# Reading a minibinder interface on a DUF6957 domain, one variant at a time

The target is a DUF6957 domain-containing protein from Gammaproteobacteria, possibly shown as a single domain. The binder is an 86-residue, three-helix minibinder.

Target sequence: MKSLKEITELLYASGVPMPGSSMSDEDALSYARKNFPCGNFCLVRDWLWLDIETTDAQRHALEKTQRQPALIYAHQVVFDSERRWDVGDFVRSSLLHQFSKGFHFKTLNSVYLLLGPGSRKRANAGTIACLI

Starting binder sequence: GKEKRKFLKDLAKYMKRSFKKMDKQLERFIEKGNLKNYKKVSKKTKKFKKDARKFRRELVASDLTVEEMEDALEDFLFNFIVDFGD

Predicted structure:
Amino acid sequence: MKSLKEITELLYASGVPMPGSSMSDEDALSYARKNFPCGNFCLVRDWLWLDIETTDAQRHALEKTQRQPALIYAHQVVFDSERRWDVGDFVRSSLLHQFSKGFHFKTLNSVYLLLGPGSRKRANAGTIACLI
Amino acid sequence: GKEKRKFLKDLAKYMKRSFKKMDKQLERFIEKGNLKNYKKVSKKTKKFKKDARKFRRELVASDLTVEEMEDALEDFLFNFIVDFGD
């Protein structure tokens, strides 16, 4: 199993910087309600884009269901339209379906709106599973 | 050997922590009256617990090396990540 050092490095070591939307929480909520009036959305800050190390077989299986081996782990939920998490909770998304507009991280079930700067890192499934 | 026993002990500790986290999430859905997500997550939690216990039993009975058990665990956890989400 993964050591405390490996988990600490995933969470706190430098990753590749990524921008998110510069909108305030209030503006982002108004934006989300306007753009996803019937859908599930979650506004997040202090987020990590985690690329999952996969075998070719695993990657092909995901592609058949229109998914990519990436997910969001965020330290702060700003708002969740289905109230699956409280404000300030950690959150983990399901796998990426489509990323657009520089901050729309869309899964098959929800859109995660990435607010403020975050980072992108690569890790194996075992390390990621220890976070969730 | 000794390496196999340590691996399986560590796996059991991981499973215990993971099950506890899942149960806490279910409690939060109940507290909020979120029956839709409670039903969805409860079903997936029961499946994961069953699959994880079976997986560990299979490793115990196997002749796999530690490296092979690590590969099997990575595949098992990948499938868990795929199945368990928003």

Everything said here about structure and binding comes from computational prediction, not from measurement.

## The site

The target offers three kinds of surface. Its C-terminal stretch, from Asn124 to Ile132, is mostly small and greasy, with exposed backbone near its end. Close by is a pocket lined by Ile52, Thr54, Gln58 and Leu62. Around these runs a polar rim: Glu82, Arg83, Arg84, Trp85, Asp86 and Asp89, then Arg92 to Leu95, with Thr107 to Tyr112 beyond.

In the starting model, binder helix 1 crossed the C-terminal stretch and reached the rim, where Lys32 paired with target Asp86. At the start of helix 2, Lys36 paired with Glu82. Helix 3 put Phe78 in the pocket and Ile81 against the C-terminal helix, and the binder's tail ended at Asp86, among target Ser94, Thr107, Ser110 and Tyr112.

## Helix 1 and the helix 3 core

The first variant was K21I/K32H/I81L. Lys21 hydrogen-bonded to the backbone of target Cys130, Lys32 formed a salt bridge with Asp86, and Ile81 sat against Ala125, Ile128 and Ala129. K21I/K32H/I81L vs. the running best, predicted binding: advantage to the running best. Ile21 turned to the binder's own Ile7, His32 only grazed the acidic rim, and the whole pose shifted. Leu81 still had greasy contacts, so the loss of two lysine interactions is the likelier problem, though the three mutations weren't separated. The starting design stayed in place.

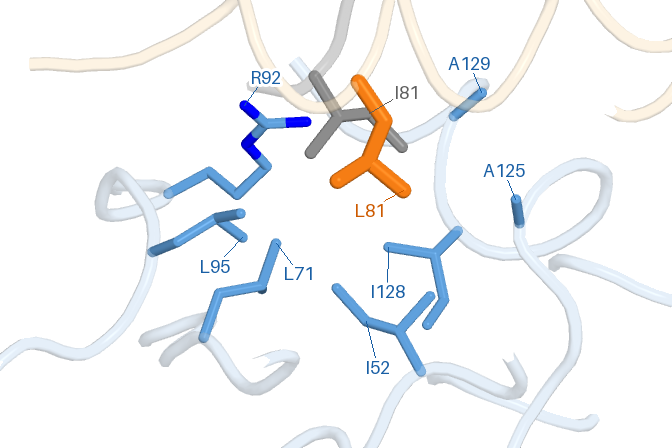
Close-up of I81L, with the old side chain in gray, the new one in orange and target residues Ile52, Leu71, Arg92, Leu95, Ala125, Ile128 and Ala129 in blue. In every panel, a dashed line is a polar contact in that particular model; the text counts only contacts that most of the models share.

Next came M22H, also on helix 1. Met22 had no steady contact with the target. In the M22H variant, predicted recognition of the target was better, and the mutation was carried forward. His22 itself only brushed Arg92 and Ile132. New contacts appeared elsewhere, from binder Val82 to Leu95, Phe84 to Arg92 and Asp86 to Ser93, while Gln25 lost its hydrogen bond to the backbone of Arg84. The histidine's own contacts don't explain the gain.

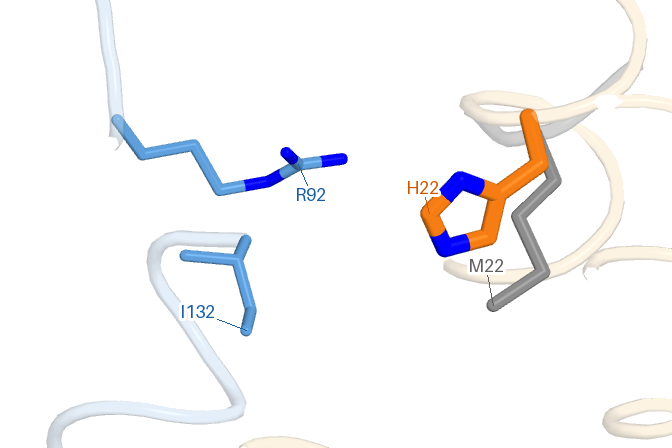
Close-up of M22H beside target residues Arg92 and Ile132.

F80N changed a helix 3 residue whose ring rested on target Ile132. With F80N in place, the binder was predicted to underperform the running best by a wide margin, so Phe80 was kept. Asn80 had no steady contact, and Tyr14 and Asn37 each lost a hydrogen bond to target backbone. Swapping a large aromatic for a small polar group probably hurt, but one lost contact with Ile132 seems too little to account for so large a drop.

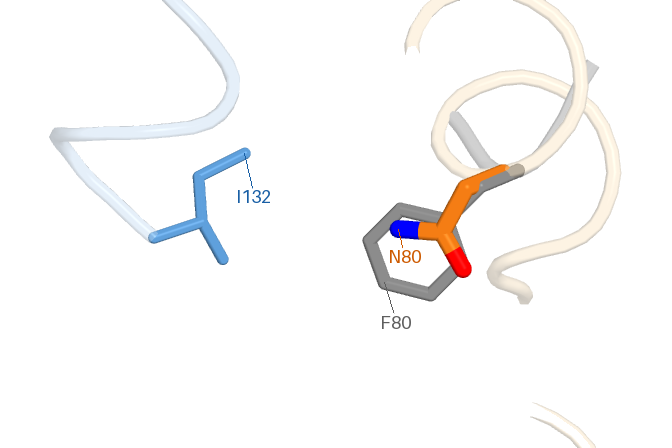
Close-up of F80N beside target residue Ile132.

Y14F/I81P paired helix 1 with helix 3. Tyr14 touched Met1 and Cys130 and hydrogen-bonded to the backbone of Ala129; Ile81 lay against Ala125, Ile128, Ala129 and Ile132. Y14F/I81P vs. the running best, predicted binding: large advantage to the running best, which stood unchanged. The model gave no trustworthy placement for the variant, so there are no new contacts to read. Proline inside a helix is a likely culprit, but losing the tyrosine hydroxyl may have contributed.

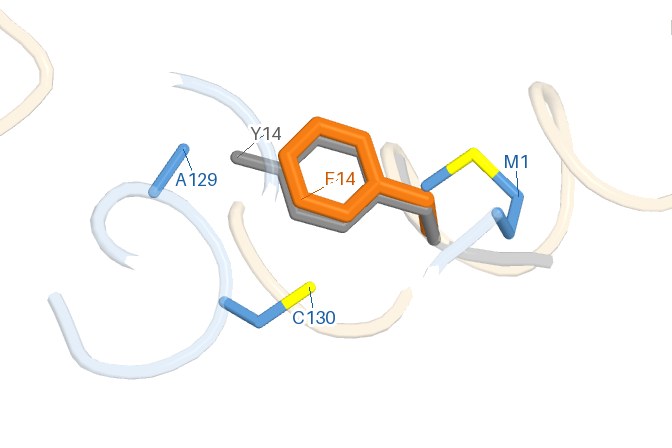
Close-up of Y14F, with the variant laid onto the earlier design's pose, beside target residues Met1, Ala129 and Cys130.

N37D/F78I touched the rim and the pocket together. Asn37, on helix 2, hydrogen-bonded to the backbone of Glu82, and Phe78 filled the space among Ile52, Thr54, Gln58 and Leu62. In the N37D/F78I variant, predicted recognition of the target was much poorer, and neither mutation was kept. Again no reliable pose came out. Isoleucine is greasy but smaller than phenylalanine, and Asp37 would bring negative charge near Glu82; either could matter, and this pair can't say which.

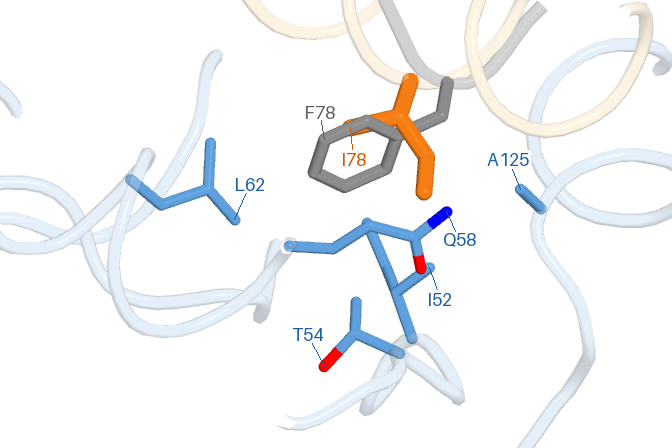
Close-up of F78I beside target residues Ile52, Thr54, Gln58, Leu62 and Ala125.

## The end of helix 3 and the rim

V82A/F84M changed the last turn of helix 3 and the tail. Val82 sat against Leu62 and Leu95, and Phe84 against Arg92. With V82A/F84M in place, the binder was predicted to outperform the running best, and both mutations were carried forward. The backbone of Ala82 now hydrogen-bonded to Arg67, and Met84 touched Ile132 as well as Arg92. A long, greasy methionine plausibly suits that mixed spot, but the pair was never split.

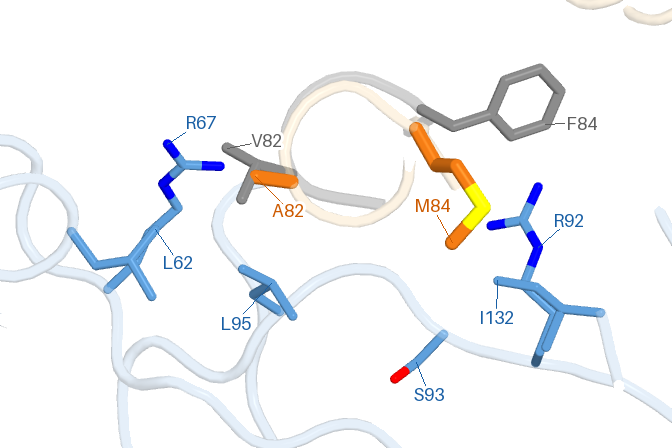
Close-up of V82A and F84M beside target residues Leu62, Arg67, Arg92, Ser93, Leu95 and Ile132.

Q25R/F29L/V41T was built on that design. Gln25 grazed Trp85, Phe29 lay against Arg84, and Val41, on helix 2, had no steady target contact. Q25R/F29L/V41T vs. the running best, predicted binding: advantage to the variant, which became the new running best. Arg25 rested on Trp85 but also came close to Arg92, a like charge; Leu29 kept the Arg84 contact, and Thr41 still touched nothing. The contacts don't show which mutation helped.

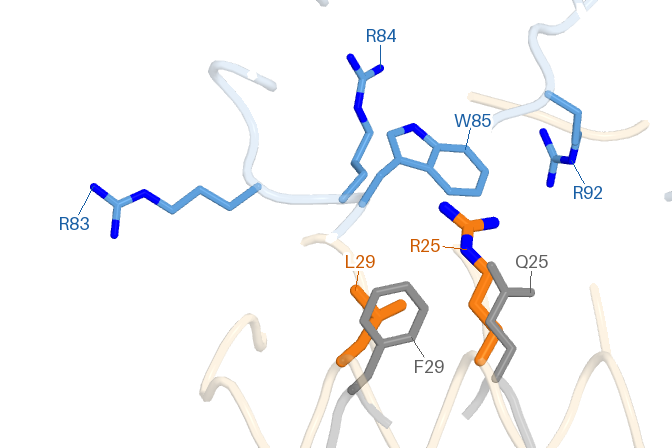
Close-up of Q25R and F29L beside target residues Arg83, Arg84, Trp85 and Arg92.

F78N returned to the pocket with a single mutation. Phe78 was then in contact with Thr54, Gln58 and Leu62. In the F78N variant, predicted recognition of the target was far poorer, and Phe78 stayed. Asn78 met Gln58 and Ala125 but no longer Leu62 or Thr54. A small polar side chain probably can't replace the aromatic bulk in a partly greasy pocket.

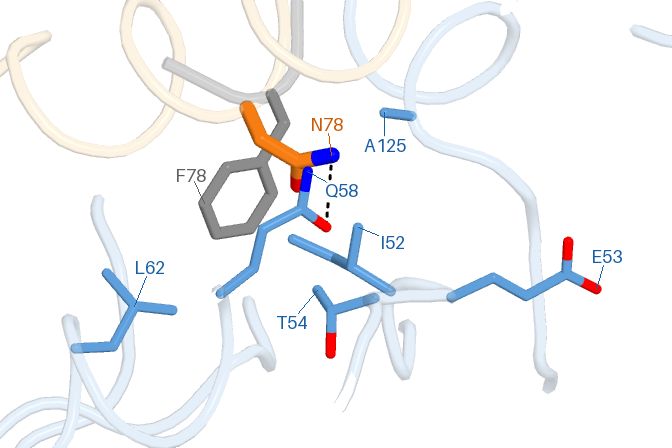
Close-up of F78N beside target residues Ile52, Glu53, Thr54, Gln58, Leu62 and Ala125.

I81L was now tried alone, where Ile81 lay against Ala125, Ile128 and Ala129. With I81L in place, the binder was predicted to match the running best, which was retained. Leu81 kept all three contacts and added Ile52 and Ile132. Both side chains are greasy and of the same size, which probably explains the tolerance.

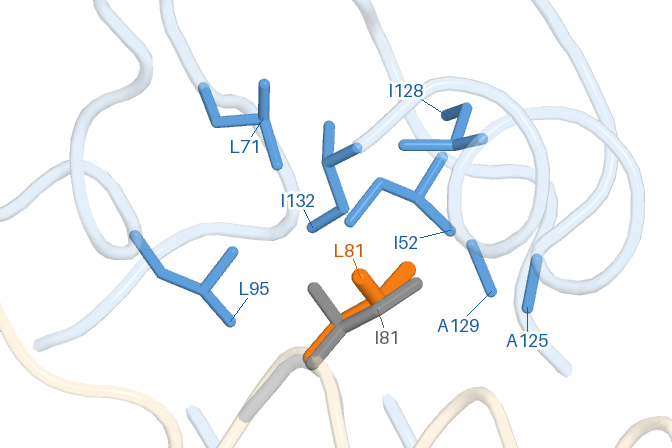
Close-up of I81L beside target residues Ile52, Leu71, Leu95, Ala125, Ile128, Ala129 and Ile132.

D75L/A82L changed two helix 3 positions. Asp75 hydrogen-bonded to Gln58, and Ala82 used its backbone to reach Arg67. D75L/A82L vs. the running best, predicted binding: large advantage to the running best, so neither mutation was adopted. Leu75 only skimmed Gln58. Leu82 kept the backbone bond and gained contact with Leu62 and Arg67, so extra contact there evidently didn't rescue the variant. Losing a polar partner for Gln58 is one plausible cause.

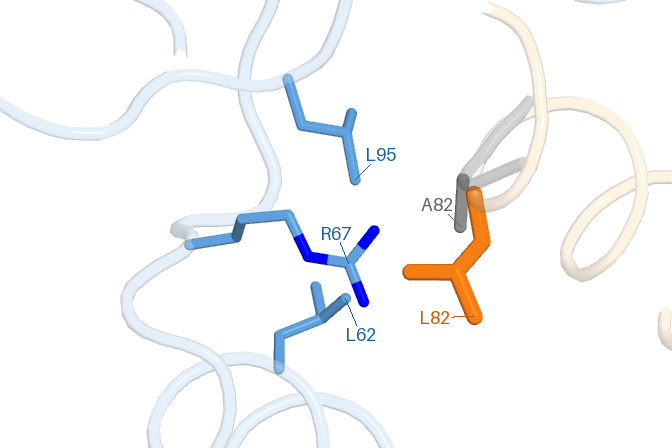
Close-up of A82L beside target residues Leu62, Arg67 and Leu95.

## Lysines, the loop and the tail

K21R/N34Q changed helix 1 and the loop after it. Lys21 hydrogen-bonded to the backbone of Leu131 and touched Ile132; Asn34 hydrogen-bonded to the backbone of Glu82 and Arg83. In the K21R/N34Q variant, predicted recognition of the target was poorer, and the running best was left as it was. Arg21 bonded to the backbone of Ala129 and Cys130 instead, while Gln34 kept only Arg83. Lys32, Lys36 and Asn37 also lost rim interactions. The bulkier side chains may have disturbed a close fit, but the two effects can't be separated.

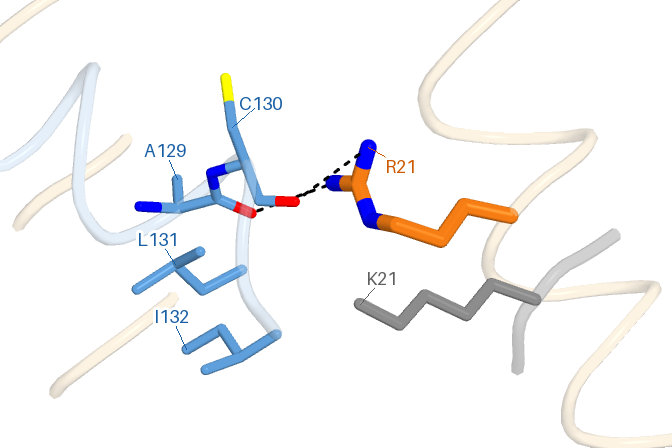
Close-up of K21R beside target residues Ala129, Cys130, Leu131 and Ile132.

K32G/N34E/D75Y combined rim and pocket mutations. Lys32 paired with Asp86 and hydrogen-bonded to the backbone of Arg83, Asn34 held the backbone of Glu82 and Arg83, and Asp75 bonded to Gln58. With K32G/N34E/D75Y in place, the binder was predicted to underperform the running best by a wide margin, and all three mutations were dropped. Glu34 gained a salt bridge with Arg83, but Gly32 and Tyr75 made only glancing contact. Glycine has no charge to offer Asp86, a likely part of the loss.

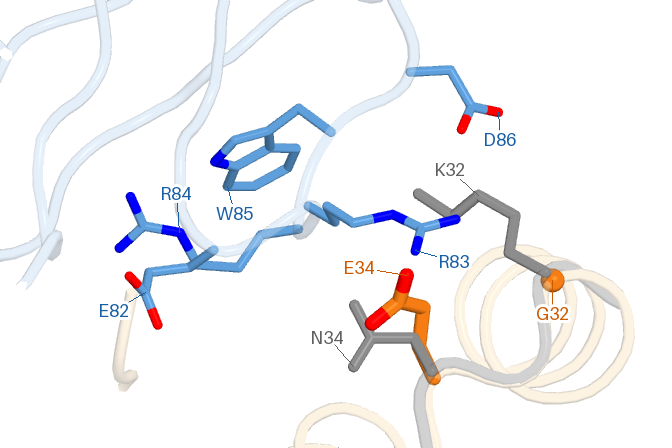
Close-up of N34E and K32G beside target residues Glu82, Arg83, Arg84, Trp85 and Asp86.

D75N/A82D revisited two helix 3 positions, with Asp75 bonded to Gln58 and the backbone of Ala82 to Arg67. D75N/A82D vs. the running best, predicted binding: large advantage to the running best, which was kept. Asn75 still bonded to Gln58, and Asp82 gained a salt bridge with Arg67 plus contacts at Leu95. Lys32 lost some rim contacts, but on the whole the contacts don't explain the result.

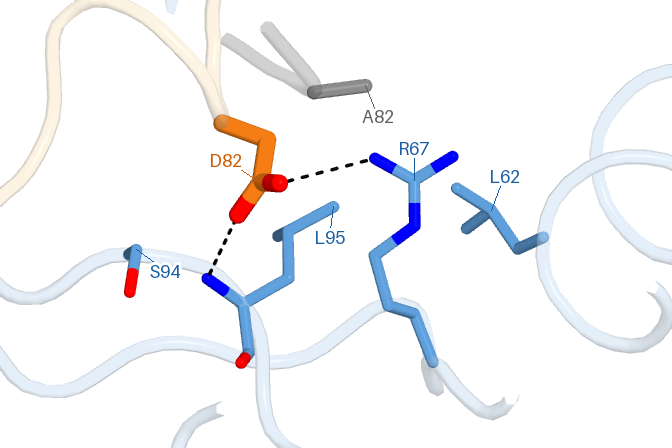
Close-up of A82D beside target residues Leu62, Arg67, Ser94 and Leu95.

D10M/N37Q/D86Y spread over helix 1, helix 2 and the tail. Asp10 grazed Met1, Asn37 bonded to the backbone of Glu82 and touched Arg84, and the side chain of Asp86 hydrogen-bonded to Ser94, Thr107, Asn109 and Tyr112. In the D10M/N37Q/D86Y variant, predicted recognition of the target was far poorer, so none was taken up. Met10 gained contact with Met1, Gln37 kept only Arg84, and Tyr86 leaned on Trp85 while its backbone bonded to Arg92, Ser94 and Tyr112. Losing the small acid's polar network is a plausible cause, though not an isolated one.

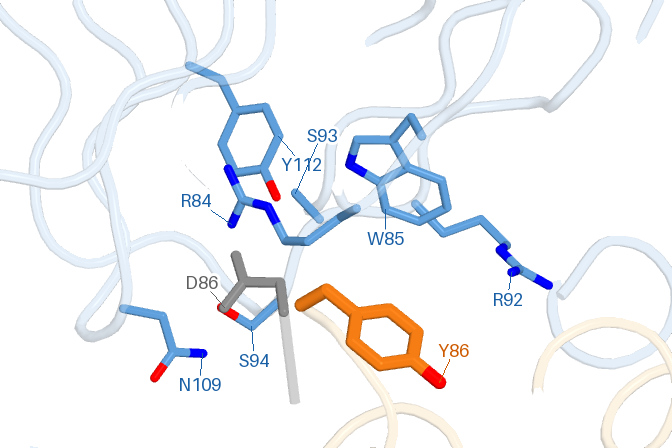
Close-up of D86Y beside target residues Arg84, Trp85, Arg92, Ser93, Ser94, Asn109 and Tyr112.

K21E tested Lys21 alone, the residue bonded to the backbone of Leu131 and resting on Ile132. With K21E in place, the binder was predicted to underperform the running best, and the lysine remained. Glu21 had no steady contact. The shorter side chain of opposite charge probably can't do the lysine's job at this end of the target.

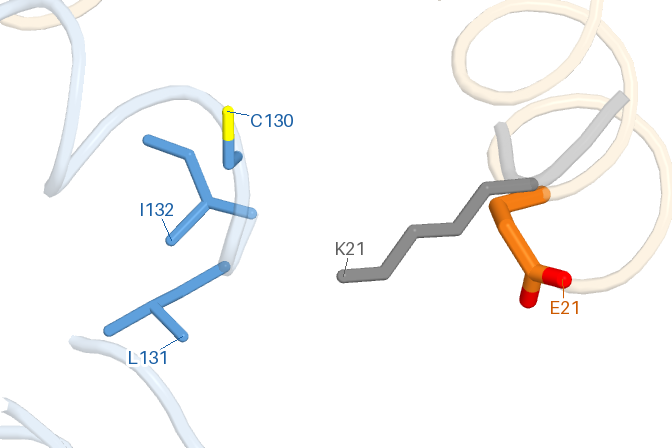
Close-up of K21E beside target residues Cys130, Leu131 and Ile132.

N34Y/K40L/F80I covered the loop, helix 2 and helix 3. Asn34 held the backbone of Glu82 and Arg83, Lys40 skimmed Asn109, and Phe80 only grazed Ile132. N34Y/K40L/F80I vs. the running best, predicted binding: large advantage to the running best, which went on unaltered. Tyr34 lay against Arg83 without those backbone bonds, and Leu40 and Ile80 had no steady contact. Loss of the compact polar group at 34 may have contributed, but the blame can't be divided.

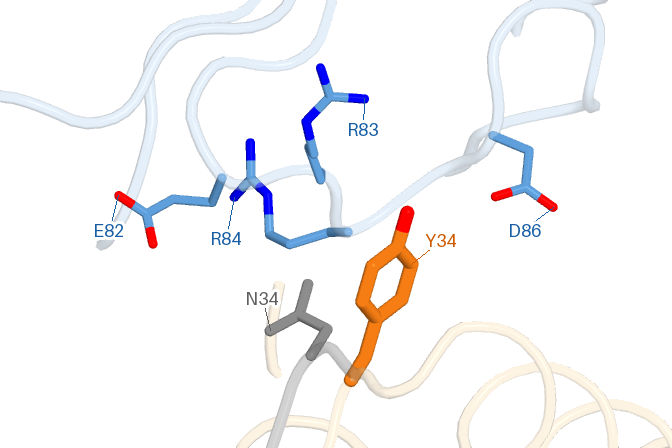
Close-up of N34Y beside target residues Glu82, Arg83, Arg84 and Asp86.

R25Q reversed one earlier mutation. Arg25 rested on Trp85, close to the like charge of Arg92. In the R25Q variant, predicted recognition of the target was intact, level with the running best, and Arg25 was retained. Gln25 only grazed Trp85. The arginine's contact with the ring may be offset by its closeness to Arg92.

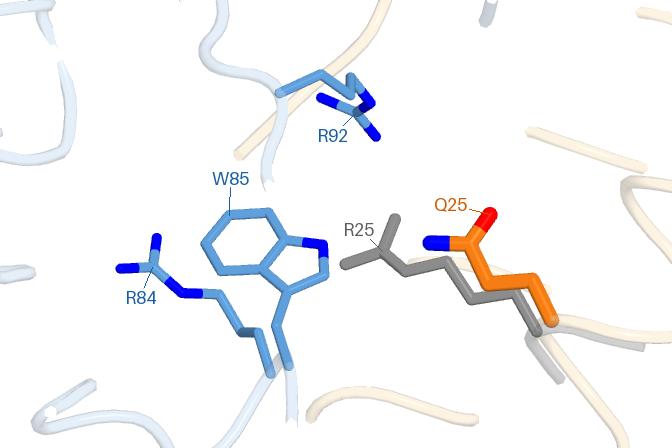
Close-up of R25Q beside target residues Arg84, Trp85 and Arg92.

F78S was another single mutation in the pocket, where Phe78 touched Thr54, Gln58 and Leu62. With F78S in place, the binder was predicted to underperform the running best by a wide margin, and Phe78 was kept. No dependable pose emerged. Serine is small and polar, so it probably leaves the pocket largely unfilled.

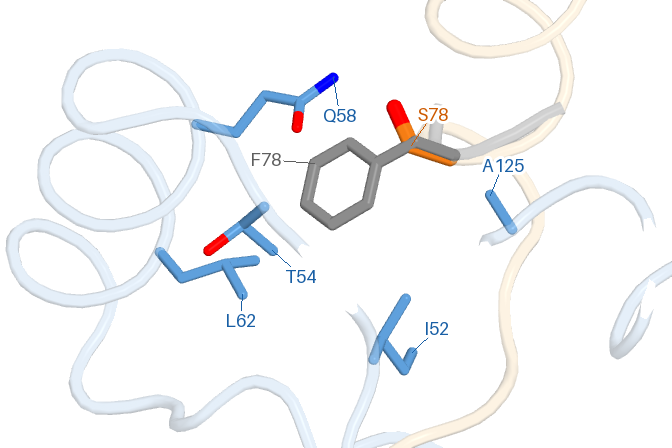
Close-up of F78S, with the variant laid onto the earlier design's pose, beside target residues Ile52, Thr54, Gln58, Leu62 and Ala125.

## What this target wants from a binder

The overall best design carries M22H, V82A/F84M and Q25R/F29L/V41T, and its predicted binding is far better than that of the starting design.

Final binder sequence: GKEKRKFLKDLAKYMKRSFKKHDKRLERLIEKGNLKNYKKTSKKTKKFKKDARKFRRELVASDLTVEEMEDALEDFLFNFIADMGD

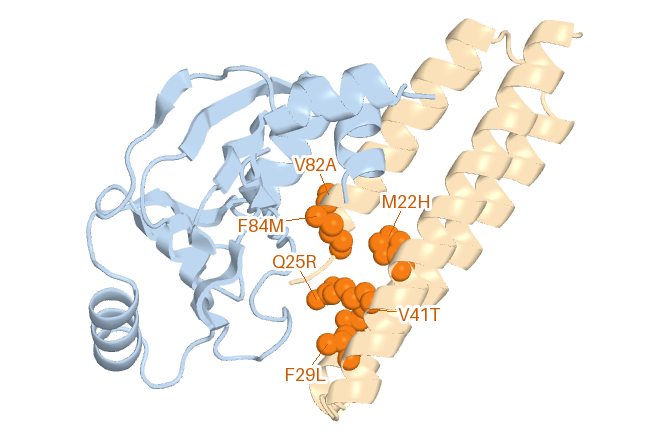
The whole final complex, with the target in pale blue, the binder in pale orange and the side chains that differ from the start as orange spheres.

The predictions favor a large aromatic at binder position 78, in the pocket of Thr54, Gln58 and Leu62. Asparagine and serine each failed there alone in the models, and isoleucine fared badly in a pair. Position 80 also favors phenylalanine over asparagine, for reasons its few contacts don't reveal. At 81, against Ala125, Ile128 and Ala129, isoleucine and leucine look interchangeable; proline is best avoided inside the helix.

Position 21 favors lysine, which reaches the backbone near the target's C-terminus. Glutamate was predicted to be worse by itself, and isoleucine and arginine were worse in combinations. At the rim, the models favor a positive charge at 32 facing Asp86, and compact asparagines at 34 and 37 bonding to backbone around Glu82. The evidence there comes only from combined mutations, as it does for keeping Asp75 near Gln58 and Asp86 in the polar corner of Ser94, Thr107, Asn109 and Tyr112.

Alanine at 82 and methionine at 84 came in together, so their separate value is open; leucine and aspartate at 82 appeared only in variants predicted to be far worse, each alongside a change at 75. Position 25 is forgiving, with arginine and glutamine predicted to be equal. New contacts alone are a poor guide here: several variants gained a salt bridge or greasy contact and were still predicted to bind less well.